The target was a bacterial HTH iclR-type domain-containing protein.

Target sequence: MPLLDQKKNKSFLLVLNQLKQIDPEFPIQYAICLAEIAECEGCSLTDLSEKTGLALSTVSRIVGALSNYRQKGEAYGLVDMRVSETERRKKELFLTEKGLHTLTKILSSFE

Starting minibinder sequence: GRKLSEEERHAIFDFAADLLDRNPEAFRRWASIVLPEAKSFKELEIKMFEERDYAYEQIEKQLQ

Structure prediction before any mutation:
Amino acid sequence: MPLLDQKKNKSFLLVLNQLKQIDPEFPIQYAICLAEIAECEGCSLTDLSEKTGLALSTVSRIVGALSNYRQKGEAYGLVDMRVSETERRKKELFLTEKGLHTLTKILSSFE
Amino acid sequence: GRKLSEEERHAIFDFAADLLDRNPEAFRRWASIVLPEAKSFKELEIKMFEERDYAYEQIEKQLQ
């Protein structure tokens, strides 16, 4: 059985603690969607659904929460939904300034 | 029809998403009434959740 890399495990713990600074109960699916959006800014909700394996209704709710509407509590303001210039019915997903700042802090936990 | 407020749009979104989660067949029946041009369950999902501004416009036309 390989020994755990304790330095990387400490980085993992720091990342988890940074997520808790967003919200003590920040859902893991929200963090996954945030990371997927950061990896492919300009993607659609359908693209995010395919990448994550989550239903379109689920990612739509998550992106709402990450951006400007949350069913309970305040939206996080980490993501911006922009109307596509080529497909007016579709929204393209980007990080806000707050989203970029937040993710930069999370990533600083890695060496 | 009449215009939906932002609060009404949010309520419709929450209703549709909760309905789909609770009872997909009920969602299909309801969404098919609202979006009669949709040809598949997947198209209903796309129109309701990704293209939802246009779905709300369709609902507005049905409001008297």
């Amino acid at each position: 059985m390989p020994l755990l890399d304790q330095k990387k495990n400490k980085s993992f713990l720091l990342v988890l603690n940074q997520l808790k600074q967003i919200d003590p109960e920040f859902p893991i699916q929200y963090a996954i969607c945030l990371a997927e959006i950061a990896e492919c800014e300009g993607c659609s909700l359908t693209d995010l659904s395919e990448k994550t394996g989550l239903a379109l209704s689920t990612v739509s709710r998550i992106v709402g929460a990450l951006s400007n509407y949350r069913q309970k509590g305040e939206a996080y303001g980490l993501v911006d939904m922009r109307v596509s210039e080529t497909e007016r019915r579709k929204k393209e997903l980007f990080l806000t300034e707050k989203g970029l700042h937040t993710l930069t802090k999370i990533l600083s936990s890695f060496e | 029809g009449r215009k939906l407020s932002e609060e009404e749009r949010h309520a419709i979104f929450d209703f549709a998403a909760d309905l789909l989660d609770r009872n997909p067949e009920a969602f299909r029946r309801w969404a098919s009434i609202v979006l009669p041009e949709a040809k598949s369950f997947k198209e209903l999902e796309i129109k309701m959740f990704e293209e939802r501004d246009y779905a709300y416009e369709q609902i507005e036309k049905q409001l008297q």

All structures and binding effects described here are model predictions, and experiments might show otherwise.

The first design carried Y54->K, in the binder's fourth helix, and was predicted to bind more weakly than the start. The mutation traded an aromatic ring for a flexible, positive side chain. Neither sequence had a reliable placement on the target, so no contact could account for the difference.

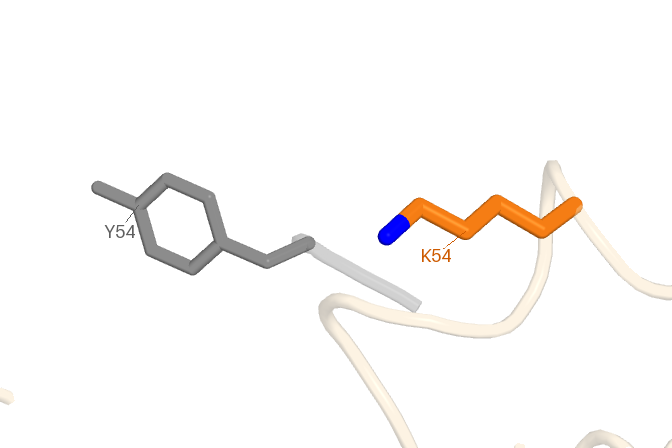
Y54->K, with the old binder overlaid on the new pose and no target residue near enough to draw; close-ups show old side chains in gray, new ones in orange and target residues in blue. Each close-up shows one of several predicted models, with close polar atoms joined by dashes; only those that persist from model to model count as bonds in the text.

F13->L/F49->W/E50->L gave a poorer predicted binder. It removed a ring from the binder's first helix, and enlarged a ring and removed a negative charge in the third. The pose remained uncertain, and the three effects could not be separated.

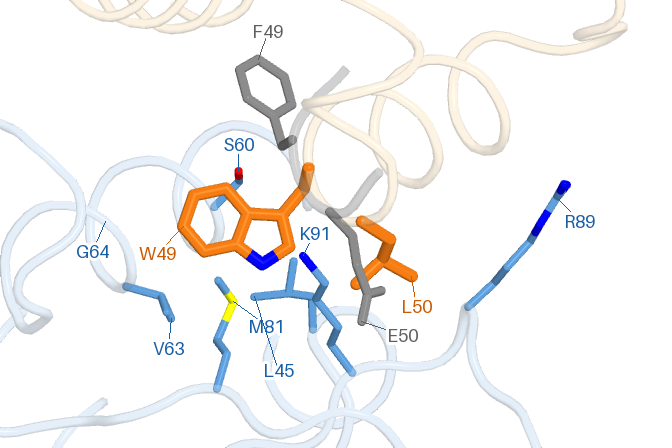
E50->L and F49->W near target L45, S60, M81 and K91, with the old binder overlaid on the new pose.

With F13->H, the design was inferior to the start by the score. Histidine offered a smaller, polar ring, but there was no dependable interface in which to judge its fit.

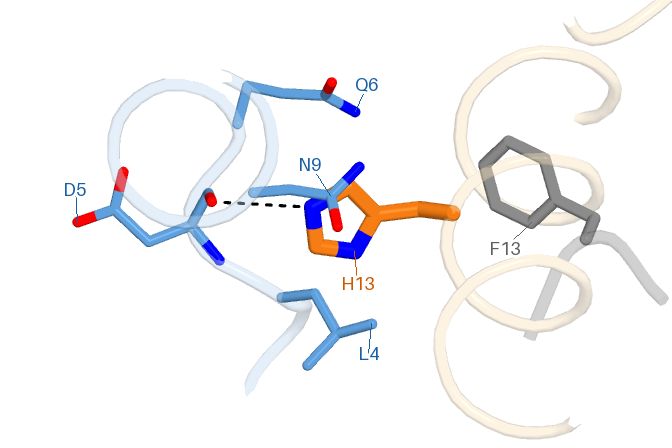
F13->H near target L4, D5, Q6 and N9, with the old binder overlaid on the new pose.

A17->V, also in the first helix, weakened predicted binding. Valine added branched, nonpolar bulk, and the binder's position stayed unresolved.

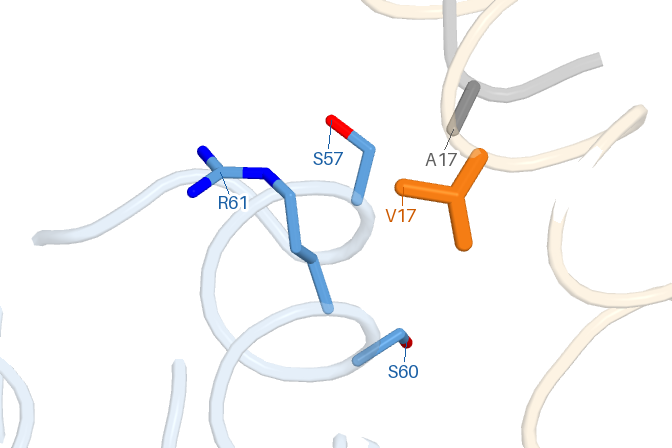
A17->V near target S57, S60 and R61.

Y54->F left predicted binding about the same. The ring, now without its hydroxyl, packed against R89 in a target loop. Since lysine had fared worse, a flat ring may suit this arginine better than another positive charge does. The mutation was not retained.

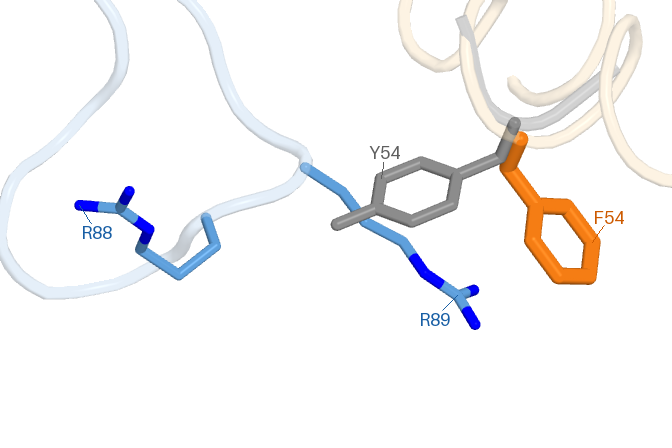
Y54->F near target R88 and R89.

The F13->R design was predicted to bind more weakly than the start. A long, charged side chain replaced the hydrophobic ring without establishing a clear binding mode.

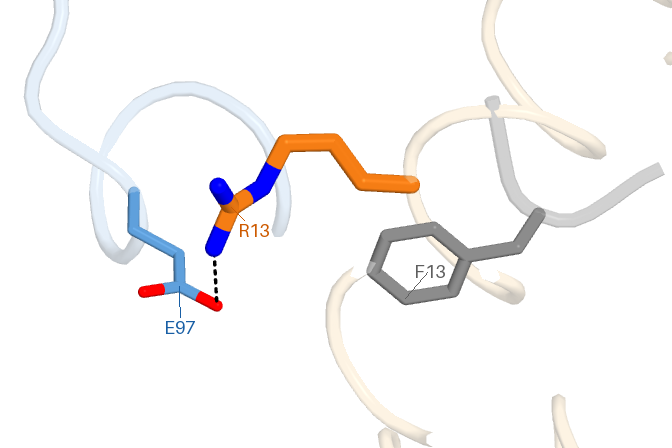
F13->R near target E97, with the old binder overlaid on the new pose.

E45->W produced a poorer predicted binder. It exchanged an acid in the binder's third helix for a large aromatic group, but no trustworthy contacts emerged to explain the loss.

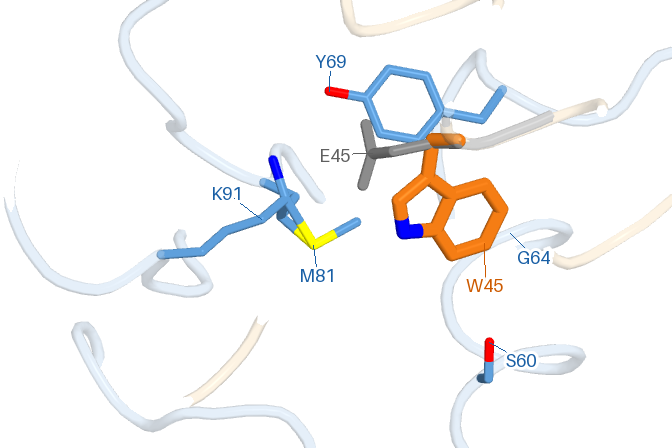
E45->W near target S60, G64, Y69, M81 and K91, with the old binder overlaid on the new pose.

L20->V was inferior by the score. Valine is shorter than leucine and less favorable in a helix, which may have mattered in the binder's first helix, although the pose was too uncertain to tell.

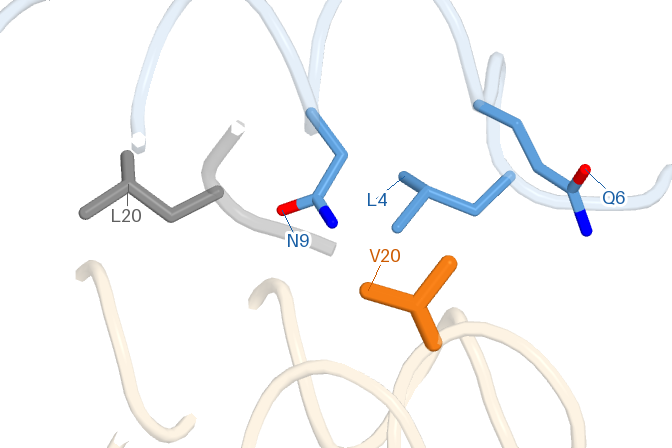
L20->V near target L4, Q6 and N9, with the old binder overlaid on the new pose.

For Y54->H, predicted binding was weaker, and the placement was again unreliable. Phenylalanine had been tolerated here while lysine and histidine were not, suggesting a preference for a larger, less polar ring.

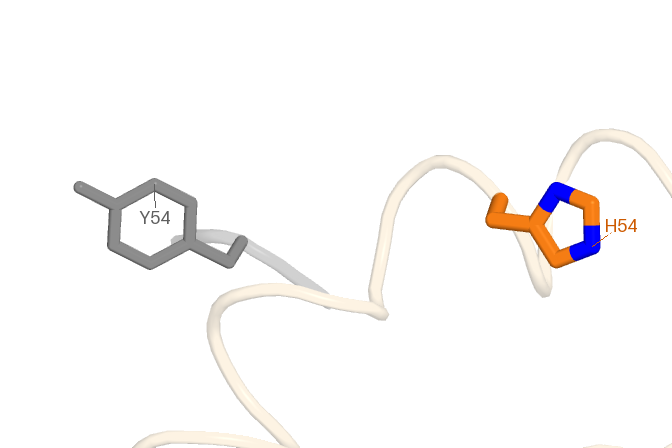
Y54->H, with the old binder overlaid on the new pose and no target residue near enough to draw.

F13->L/D18->E/E50->H made a poorer predicted binder than the start. It removed the ring at binder position 13, lengthened the acid at 18 and replaced the acid at 50. Without a settled pose, the loss could not be traced to any one mutation.

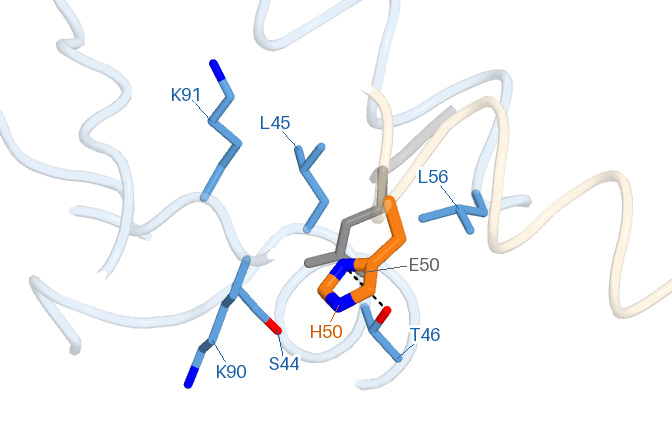
E50->H near target S44, L45, T46, K90 and K91.

F49->M was predicted to weaken binding. Methionine kept this third-helix position hydrophobic but gave up the rigid ring, and the binder still lacked a defined site.

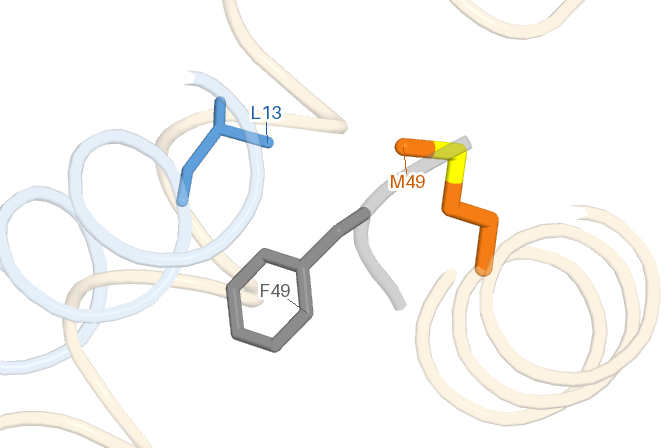
F49->M near target L13, with the old binder overlaid on the new pose.

The K42->R design was predicted to bind more tightly than the start and became the best design so far. The mutation preserved a positive charge in the third helix while broadening the side chain's tip. The binder now had a credible pose, in which R42 grazed target T46 and L56. Such light contact did not by itself explain the gain.

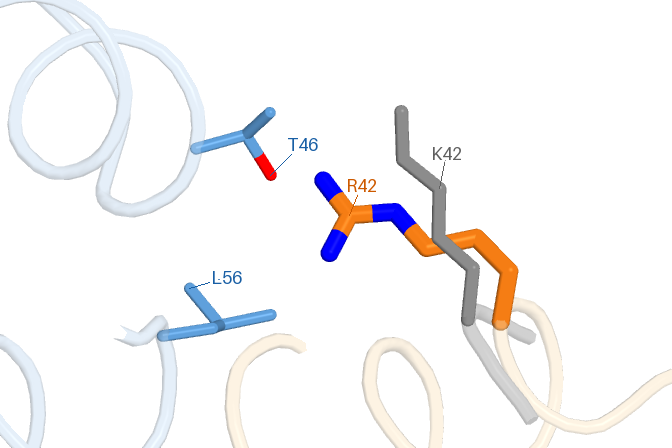
K42->R near target T46 and L56.

Adding L20->A gave a better predicted binder, and the mutation was kept. Both leucine and alanine only brushed target S57, but binder D21 gained a hydrogen bond to that serine. A small, helix-favoring residue may have let the neighboring aspartate approach. The earlier valine was branched and had been tested without R42, so the two results were not directly comparable.

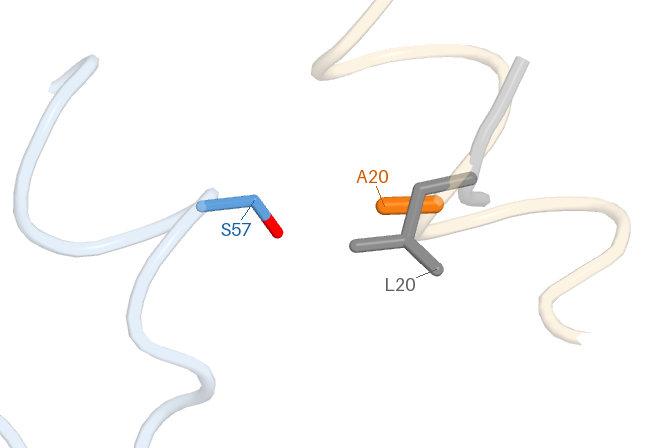
L20->A near target S57.

F13->H, made on the design containing R42 and A20, was predicted to bind much more tightly and became the best design so far. Phenylalanine had packed against S60 and R61 in a target helix. Histidine gave up the R61 contact but both packed against S60 and hydrogen-bonded to it. Elsewhere, binder F49 gained packing against target L56 and S60, and binder E50 gained a hydrogen bond to target S44.

A compact polar ring probably matched the serine hydroxyl better and let the third helix settle onto the target. The same mutation had been unfavorable in the starting sequence, so its benefit apparently depended on one or both of the retained mutations, perhaps because they positioned the binder.

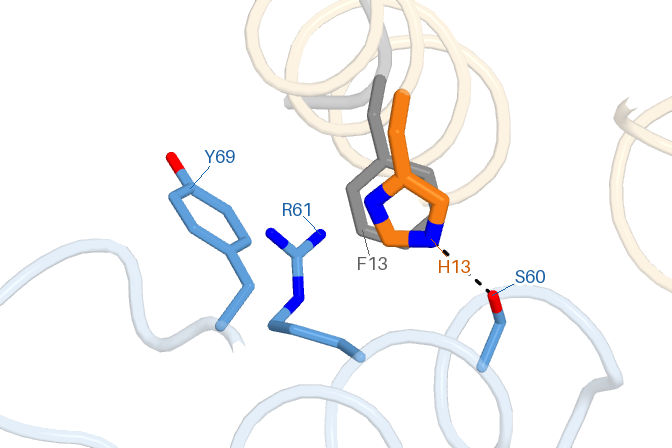
F13->H near target S60, R61 and Y69.

R52->M, in the fourth helix, was inferior by the score to the best design so far and was dropped. Arginine had hydrogen-bonded to target S60 and packed against target M81, whereas methionine made no persistent contact. Binder D14 also lost its hydrogen bond and packing with target Y69, and binder E50 lost its hydrogen bond to the backbone of target K91. The arginine's polar tip, which methionine cannot imitate, seemed to help hold the wider interface in place.

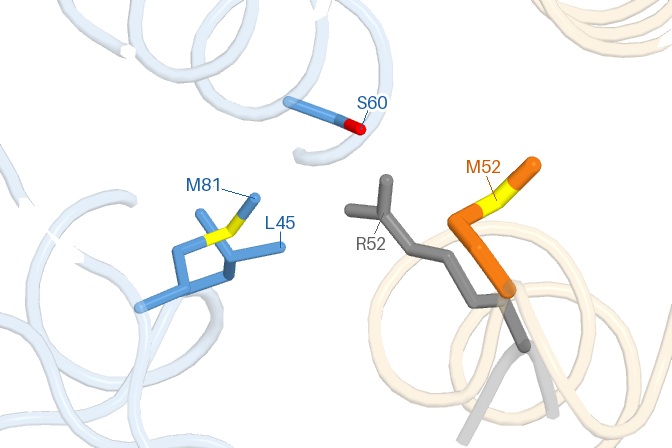
R52->M near target L45, S60 and M81.

A17->V/R22->Q/V34->I was predicted to bind more tightly than the best design so far, and all three mutations were kept. A17 had only skimmed target S57 and R61, while the larger valine packed against R61, plausibly along the nonpolar part of its side chain. Binder positions 22 and 34, in the first and second helices, made no lasting target contact before or after. Valine was thus the visible change at the interface, but it could not be credited alone, particularly as it had been unfavorable in the starting sequence.

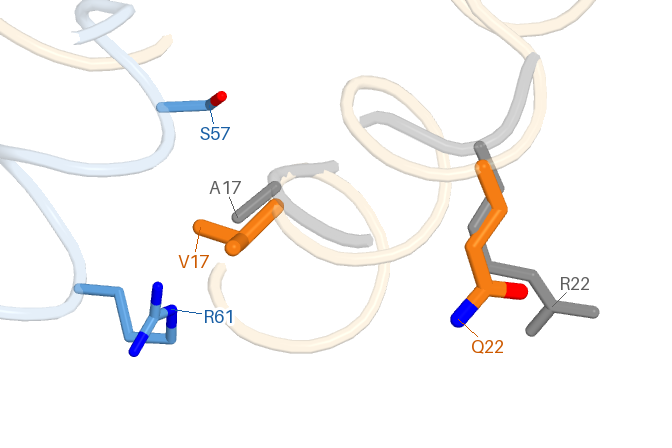
A17->V and R22->Q, shown with target S57 and R61.

This design was the best overall, a far better predicted binder than the start, with a confidently modelled interface. Its mutations were F13->H/A17->V/L20->A/R22->Q/V34->I/K42->R.

Final sequence: GRKLSEEERHAIHDFAVDLADQNPEAFRRWASIILPEAKSFRELEIKMFEERDYAYEQIEKQLQ

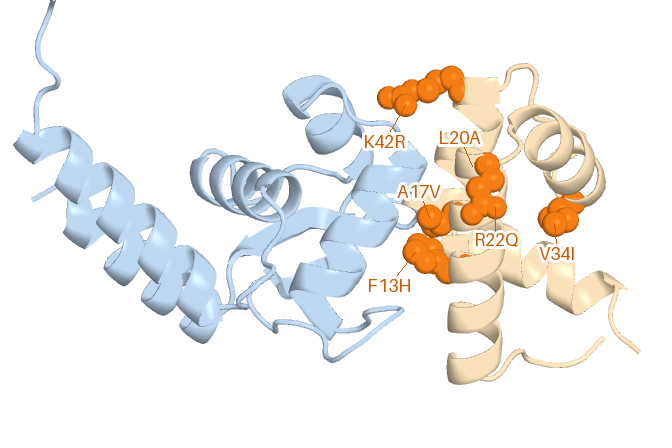
The whole final complex, with the target in pale blue, the binder in pale orange and side chains that differ from the start as orange spheres.

Overall, the predictions favored hydrogen-bonding partners for target S60 with nonpolar packing beside them. The best support was for a small polar ring at binder position 13 and arginine at 52, both bonded to that serine. Binder F49 covered target L56, S57 and S60, binder E45 and I46 also packed against L56, and binder V17 lay against target R61. Alanine at 20 and arginine at 42 were favored despite little direct contact.

Acidic binder residues supplied much of the remaining modelled interface. E50 hydrogen-bonded to the side chains of target S44 and T46 and to the backbone of target L45, T46 and K91. Binder E51 and D53 formed salt bridges with target R89 and K91, respectively, and the aromatic binder Y54 packed against R89. Binder D14 and D18 hydrogen-bonded to target Y69 and Q71, respectively, with binder H10 also resting on Y69.

The predictions disfavored methionine at binder position 52 and, in the starting sequence, tryptophan at 45, methionine at 49, and lysine or histidine at 54. Both designs that replaced E50 were also poorer, though each carried other mutations. Positive charge near target R89 may be worth avoiding, but binder K47 remained there and its replacement was untested. Losses seen before the binder had a stable pose were weaker guides, since F13->H later proved strongly favorable in the predictions.